# Side-chain replacements in a minibinder against a bacterial YigZ family protein

## The starting design

The design was a 63-residue minibinder with three helices, directed at a bacterial YigZ family protein.

Target sequence: MAFTLSTAATSELVVRKSRFLGCVEPLSNRDEAASRIADLRRRHPDARHVCSAFLAGGHSSANDDGEPSGTAGRPMIEVLRHQQLEGVLATVVRYFGGVKLGAGGLVRAYTQAVADALDGVERIRLVRTSVVSVTIPYAIEGVVRREIDNAGVTPLAADHHRDVTITVEIDDERLARLRVRIDDASQGRARWS

Starting binder sequence: VDFDFDGDDEEAREVIRRFLRSLDDDDADIDPELLEEFWRVFEGLSEAQKERFYERLRYRRRQ

This is the structural model for those sequences.
């Protein structure tokens, strides 16, 4: 089960006088991530580090941006994975406060910056859909359309020939339930494709 | 609570314990090899084990 965000979520964390500005936001692809990170650097020219991690389009990336290896991007992406997020970019802008953090403190700070941004944020269930068709006799079209409507689905198309073929875009969970109801209503005569 | 996880991999448990001890002091250096091994071990943890790790990493401010 995967989730995404509809809007950006932010945080601010201060550790040992360093300031960590976290953001997790929707992301479609790798090129969009690069563009947003470049813009972020432009808006924060005095920041010591602009670290990032993303999961989008089946790709993943984590970047420490000059922090010691494994101390920033890796903690960030692991929070995203633990929250089952997809289609998101996490960024943390760090301003150095004059007091050093060791690698453990950095892992903790970058983890918390991302986790704080996500705390209490509405996650949207990422639902994979398929386009499927069902072919039925005319006599039961009204019943079948009612079942589709009760499932909260609007048909993409309907073809009326010797039989009625209705095409829908639907997720696997709703499709499983809808199949049972339509097969019952058609006494097994429904044909799915 | 005990940070033990199931299995026969005592080496992995020791890596986790050493990393967690390093978090007691925010300016303590961590051997780069230990951090690299920690992340390798972390990939193999169950979701329940990762949740316990995050609870320990995040000091709860309560009351």
């Amino acid at each position: 089960m995967a989730f995404t965000l509809s809007t950006a979520a932010t945080s601010e964390l201060v550790v040992r006088k360093s300031r960590f500005l976290g953001c997790v936001e929707p992301l479609s692809n790798r090129d969009e991530a690069a563009s947003r990170i470049a813009d972020l650097r432009r808006r924060h020219p005095d920041a010591r580090h602009v670290c990032s991690a993303f999961l989008a389009g089946g790709h993943s990336s984590a970047n420490d941006d000059g922090e010691p290896s494994g101390t920033a991007g890796r903690p960030m992406i692991e929070v995203l994975r633990h929250q089952q997020l997809e289609g998101v970019l996490a960024t943390v802008v760090r301003y150095f406060g004059g007091v050093k953090l060791g690698a453990g403190g950095l892992v903790r700070a970058y983890t918390q910056a991302v986790a704080d941004a996500l705390d209490g944020v509405e996650r949207i269930r990422l639902v994979r859909t398929s386009v499927v068709s069902v072919t039925i006799p005319y006599a039961i079209e009204g019943v079948v359309r009612r079942e589709i409507d009760n499932a909260g689905v609007t048909p993409l198309a309907a073809d009326h020939h010797r039989d009625v073929t209705i095409t829908v875009e639907i997720d696997d969970e709703r499709l499983a339930r809808l199949r049972v109801r339509i097969d019952d209503a058609s006494q097994g005569r429904a044909r799915w494709s | 609570v005990d940070f033990d996880f199931d299995g026969d991999d005592e080496e992995a448990r020791e890596v986790i314990r050493r990393f967690l001890r390093s978090l007691d002091d925010d300016d303590a250096d961590i051997d780069p090899e230990l951090l690299e091994e920690f992340w390798r071990v972390f990939e193999g943890l169950s979701e329940a084990q990762k949740e316990r790790f995050y609870e320990r990493l995040r000091y709860r401010r309560r009351q």

All structures and binding effects described here were predicted by computation, and none was measured.

The binder lay across two target helices and their neighbouring loops. From its helix 1, F19 rested on target V107, and L23 on G104 and R108. In the following loop, binder D26 and D27 formed salt bridges with target R108 and R16, respectively. Helix 2 placed W39 and F42 against the target helix bearing R74 and E78. Helix 3 supplied Y54, L57 and a polar edge, where E47 and E51 hydrogen-bonded to target H82.

Each step made one replacement in the best binder so far, called the parent, and was compared with it. Only improvements were carried forward.

## Helix 3 and the loop after helix 1

The first step, E51->D in helix 3, was predicted to be neutral. The shorter acid still hydrogen-bonded to target H82, while binder E47 lost its own bond to that histidine at no evident cost.

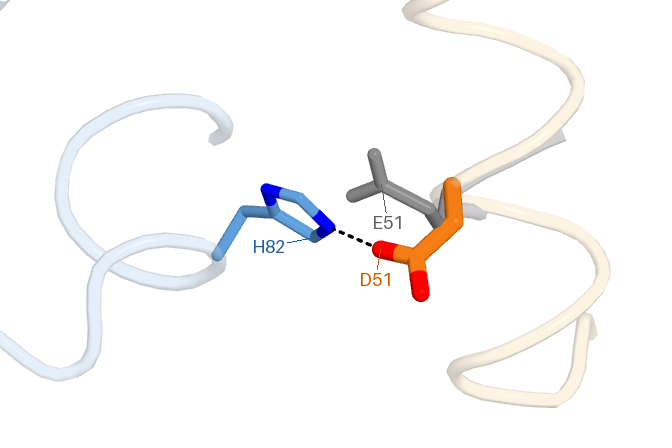
E51->D beside target H82, with the old side chain in gray, the new one in orange and target residues in blue. Here and below, any dashes link polar atoms that lie close in one sampled model; the text follows the consensus of the predictions, so the two can differ.

With Y54->W, also in helix 3, predicted affinity was lower. The tyrosine had hydrogen-bonded to the backbone of target E78 and lain against V79, H82 and T111. Tryptophan touched E78, V79 and H82 but gave up the hydrogen bond and T111, and binder W39 lost contact with target V107. The larger ring, lacking a hydroxyl, probably fitted the site less well.

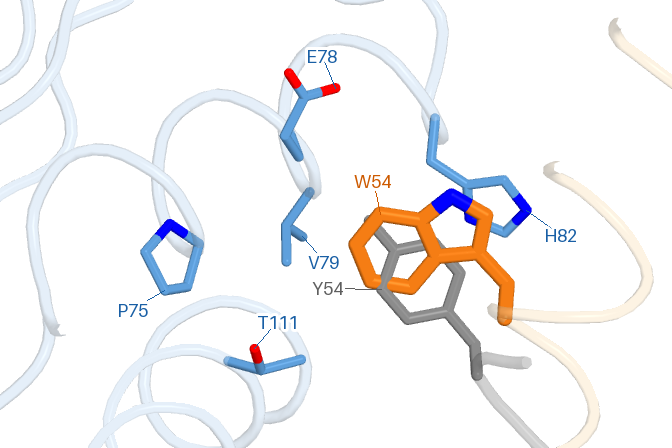
Y54->W with target P75, E78, V79, H82 and T111.

D26->E, in the loop after helix 1, left computed binding about level. Glutamate kept the salt bridge to target R108 and the backbone-to-backbone hydrogen bond with G102, but no longer lay against R16 and L101. The polar links may have mattered more than side-chain length.

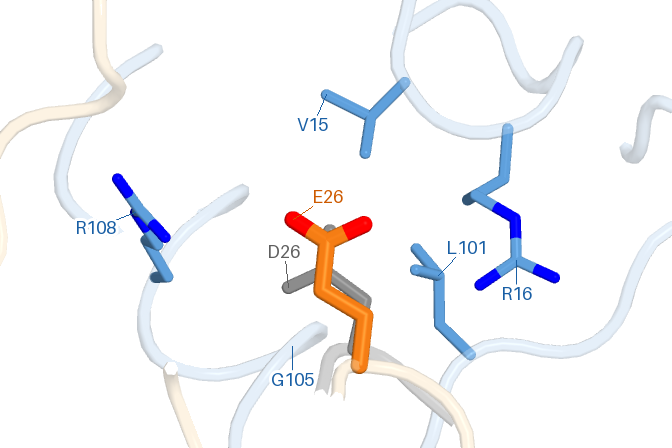
D26->E with target V15, R16, L101, G105 and R108.

Predicted affinity was much the same after D29->N in that loop. Aspartate had only grazed target G102, and asparagine grazed G102 and A103, so the lost charge had no close partner to miss.

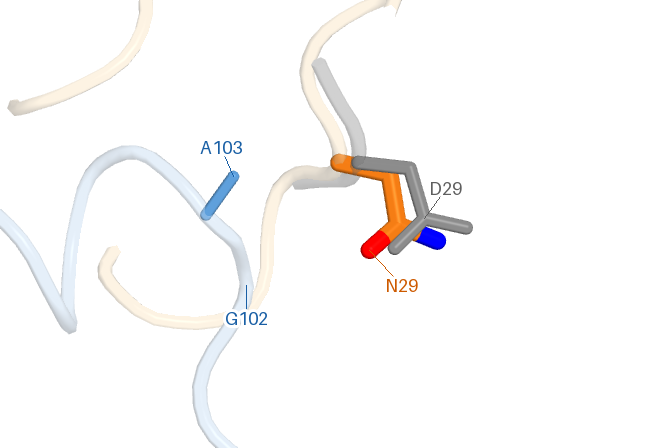
D29->N near target G102 and A103.

Y54->G made the design far less likely to bind, by the model. Glycine retained none of the tyrosine's contacts with target E78, V79, H82 and T111, and binder W39 again lost V107. Glycine can also destabilize a helix. Together with the tryptophan result, this suggested that the site favored both tyrosine's ring and its hydroxyl.

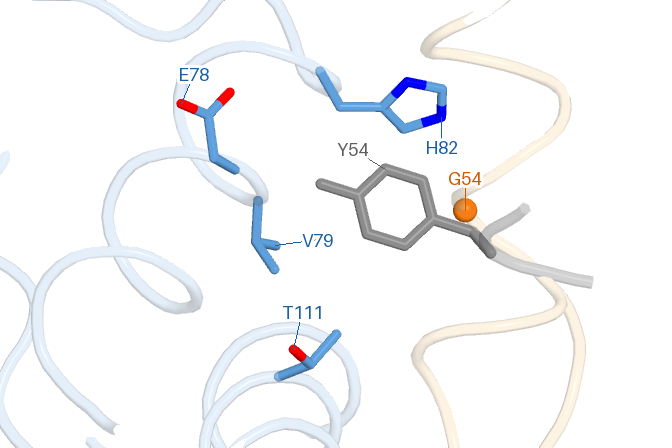
Y54->G with target E78, V79, H82 and T111.

## The central face and the adjoining loop

Computed binding went down with F42->K in helix 2. Phenylalanine had rested against target E78, whereas lysine formed a salt bridge with it, and binder E47 lost its bond to H82. An exposed charge pair often gains little over contact with water, and this one apparently did not repay the loss of the ring.

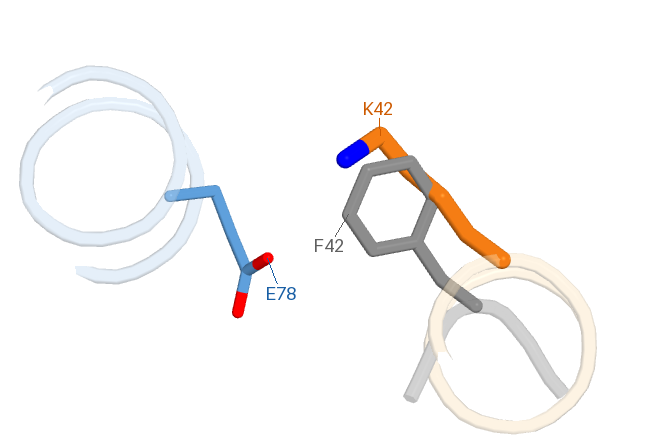
F42->K beside target E78.

The next step, A28->Y in the loop after helix 1, raised predicted affinity, and this design became the parent. Alanine had only brushed target G102, A103 and G104, and tyrosine had no lasting contact with the target.

The differences lay elsewhere. Binder D26 gained a salt bridge to target R16 while losing its L101 contact and its backbone pairing with G102. Binder D29 gained a hydrogen bond to the backbone of A103, and binder R58 a backbone hydrogen bond to target R108. The tyrosine may therefore have acted indirectly, by changing how the loop sat.

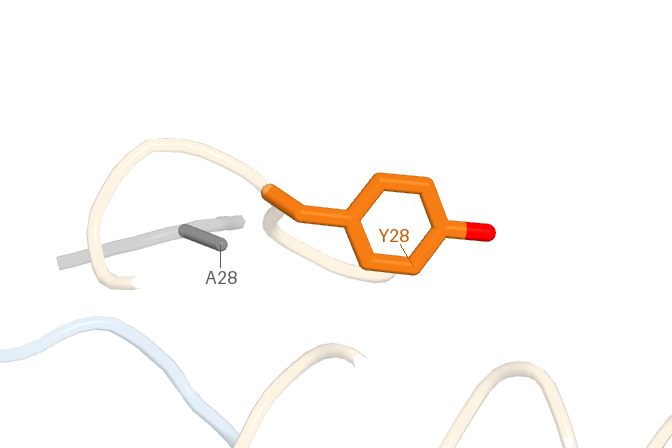
A28->Y, with no target residue close enough to be drawn.

F19->Y in helix 1 was predicted to be strongly deleterious. In the parent, phenylalanine lay on target G104 and V107, but tyrosine kept only V107, and binder Y59 lost contact with target L13. New salt bridges from binder D27 to target R16 and from D29 to K100 did not compensate. The added hydroxyl was plausibly hard to accommodate on this small nonpolar patch.

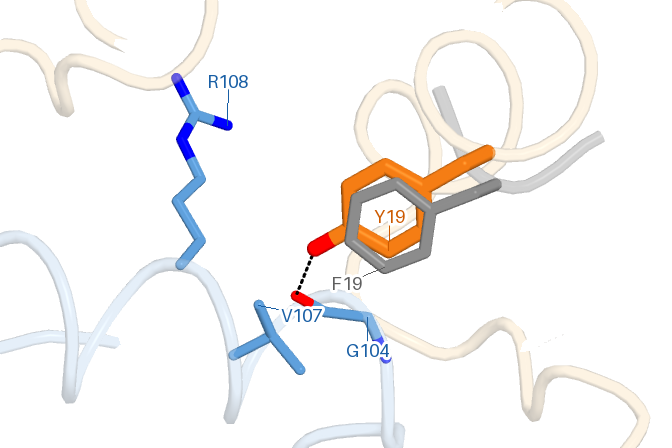
F19->Y with target G104, V107 and R108.

## The polar edge and the binder's tail

E51->Q made no appreciable difference to computed binding. The amide hydrogen-bonded to target H82 as the acid had, suggesting that this contact did not require a negative charge.

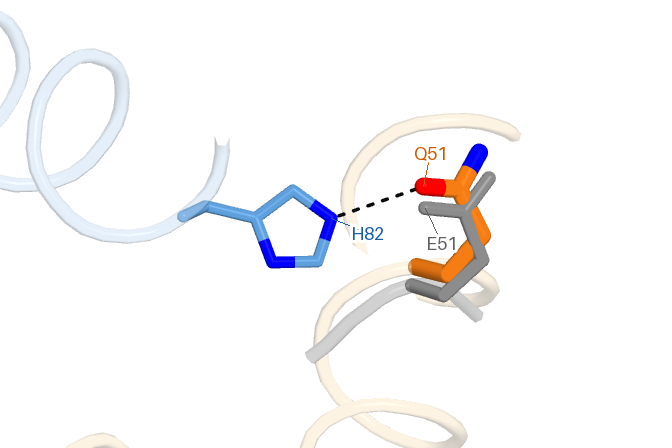
E51->Q beside target H82.

After E51->S, the design was about as likely to bind as the parent, by the model. Even the short hydroxyl side chain reached target H82. Every residue tried here preserved that bond, so the position appeared to tolerate polar side chains of varied length.

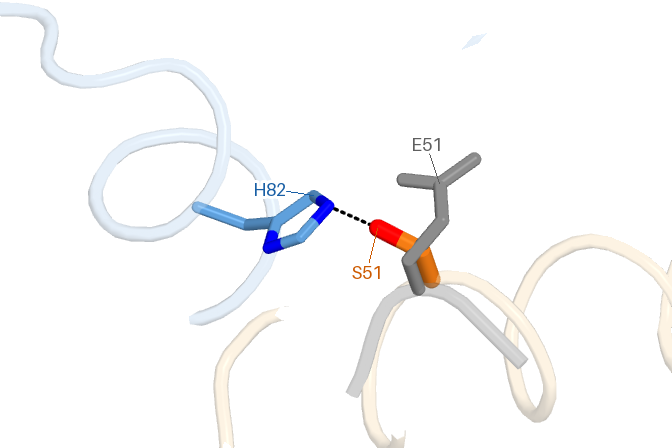
E51->S beside target H82.

Y59->R, in the tail beyond helix 3, was predicted to be neutral. Tyrosine had lain against target L13, V15, R108 and Q112, whereas arginine found no stable partner. A backbone hydrogen bond to target R108 was lost at binder R58 and gained at L23. The contacts did not explain why giving up so much packing cost so little.

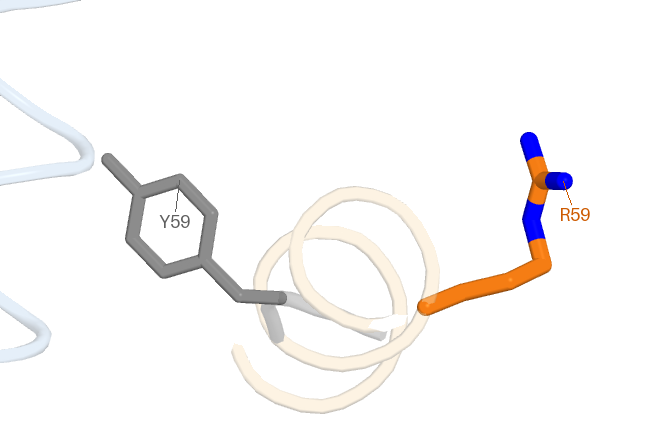
Y59->R, with the old binder laid onto the new pose and no target residue close enough to be drawn.

## The surface around target R74, V107 and R108

Computed binding fell sharply with W39->A in helix 2. Tryptophan had hydrogen-bonded to the backbone of target G70 and covered R74, P75, E78 and V107. With alanine, the model could not place the binder reliably, so no new contacts could be assigned. The indole, which spanned both target helices, probably anchored the complex.

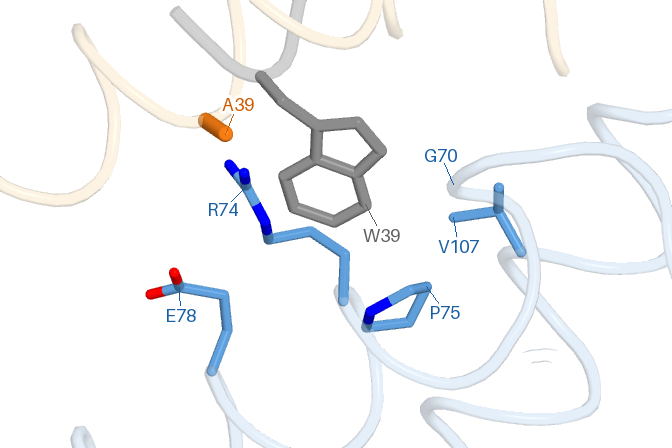
W39->A with target G70, R74, P75, E78 and V107.

F19->N gave a much lower predicted affinity. Asparagine did not hold the ring's contacts with target G104 and V107, and the binder shifted. The links from binder D26 to target R16, D29 to A103 and L57 to R108 disappeared, although binder R61 gained a salt bridge to target D116. Both replacements at position 19 introduced a polar group, consistent with a preference for a wholly nonpolar side chain.

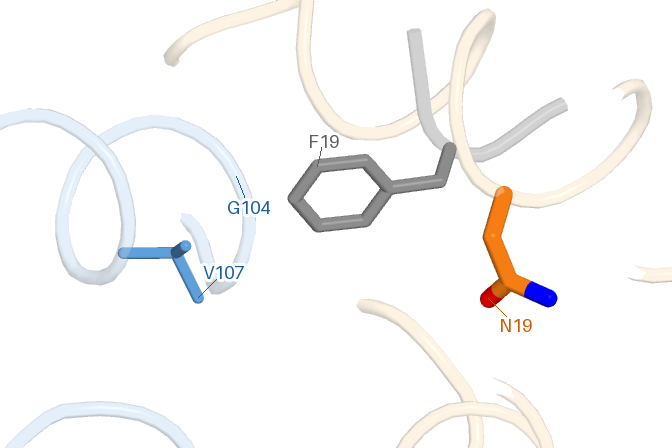
F19->N with target G104 and V107.

By the model, W39->T left the design much less likely to bind. A backbone hydrogen bond to target R74 took the place of the tryptophan's broad packing and its bond to G70. The binder moved, losing the contacts of its L35 with target G70, D29 with A103 and E47 with H82. Like alanine, threonine seemed too small to bridge this surface.

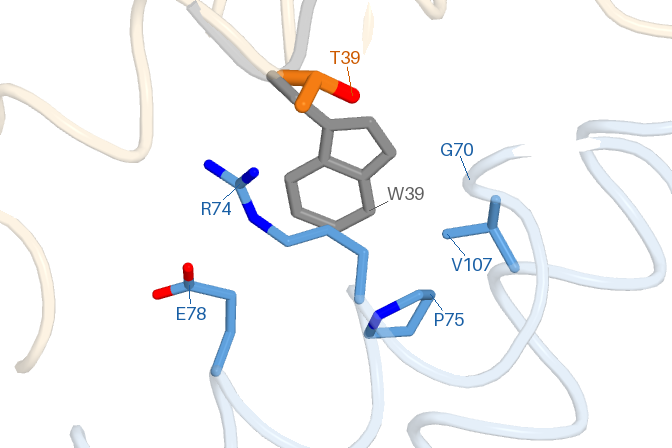
W39->T with target G70, R74, P75, E78 and V107.

R58->K in the tail left predicted affinity essentially unchanged. The hydrogen bond to target R108 used the binder's backbone and persisted with lysine, which also preserved the positive charge.

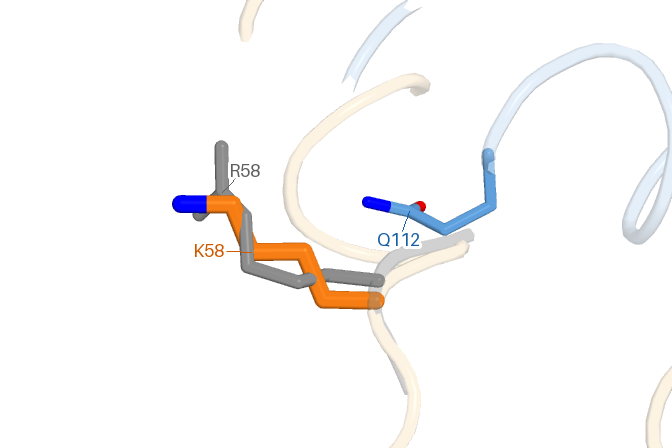
R58->K near target Q112.

With L23->A in helix 1, computed binding went up, and the replacement was kept. Alanine touched target G104 and R108, as leucine had. Binder D24 gained a salt bridge to R108 and D26 a hydrogen bond to the backbone of G102, while binder L57 lost contact with target T111. The smaller side chain may have made room for the nearby acids to engage the target.

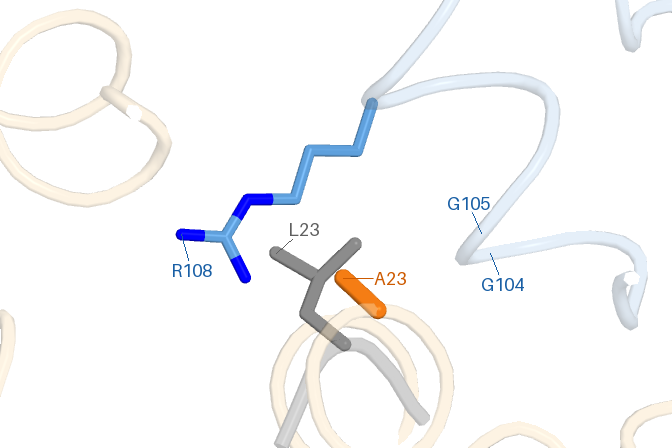
L23->A with target G104, G105 and R108.

## The resulting design

The best design carried A28->Y and L23->A. Its predicted affinity was higher than that of the starting design, and its interface was modelled with confidence.

Final binder sequence: VDFDFDGDDEEAREVIRRFLRSADDDDYDIDPELLEEFWRVFEGLSEAQKERFYERLRYRRRQ

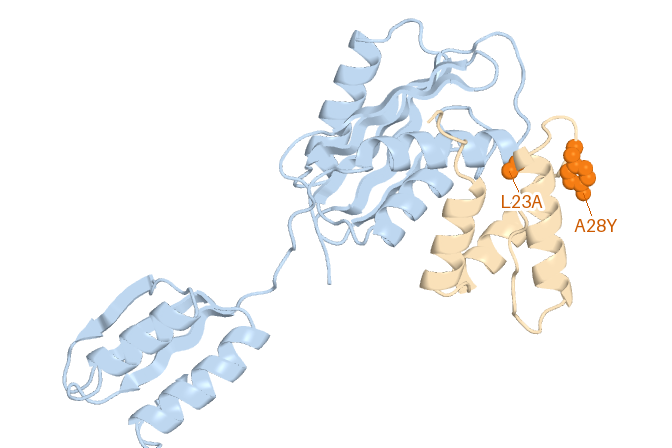
The whole final complex, with the target in pale blue, the binder in pale orange and side chains that differ from the start as orange spheres.

## What the target wants from a binder

The predictions favored an aromatic core on the binder. W39 spanned the target surface from G70 to V107, F19 gave nonpolar cover to G104 and V107, and Y54 combined ring packing with a hydrogen bond to the backbone of E78. Against the E78 side chain, F42 fared better than lysine.

Around that core, they favored a small residue at binder position 23 and tyrosine at 28, the latter probably for an indirect effect on the loop. Acids at 24 and 26 complemented target R108 and R16, although their contributions were not isolated. Position 51 accepted every polar partner tried for target H82, and positions 26, 29, 58 and 59 each tolerated the one replacement tested.

The predictions argued against small residues at 39, polar groups at 19, glycine or tryptophan at 54, and trading the ring at 42 for a salt bridge.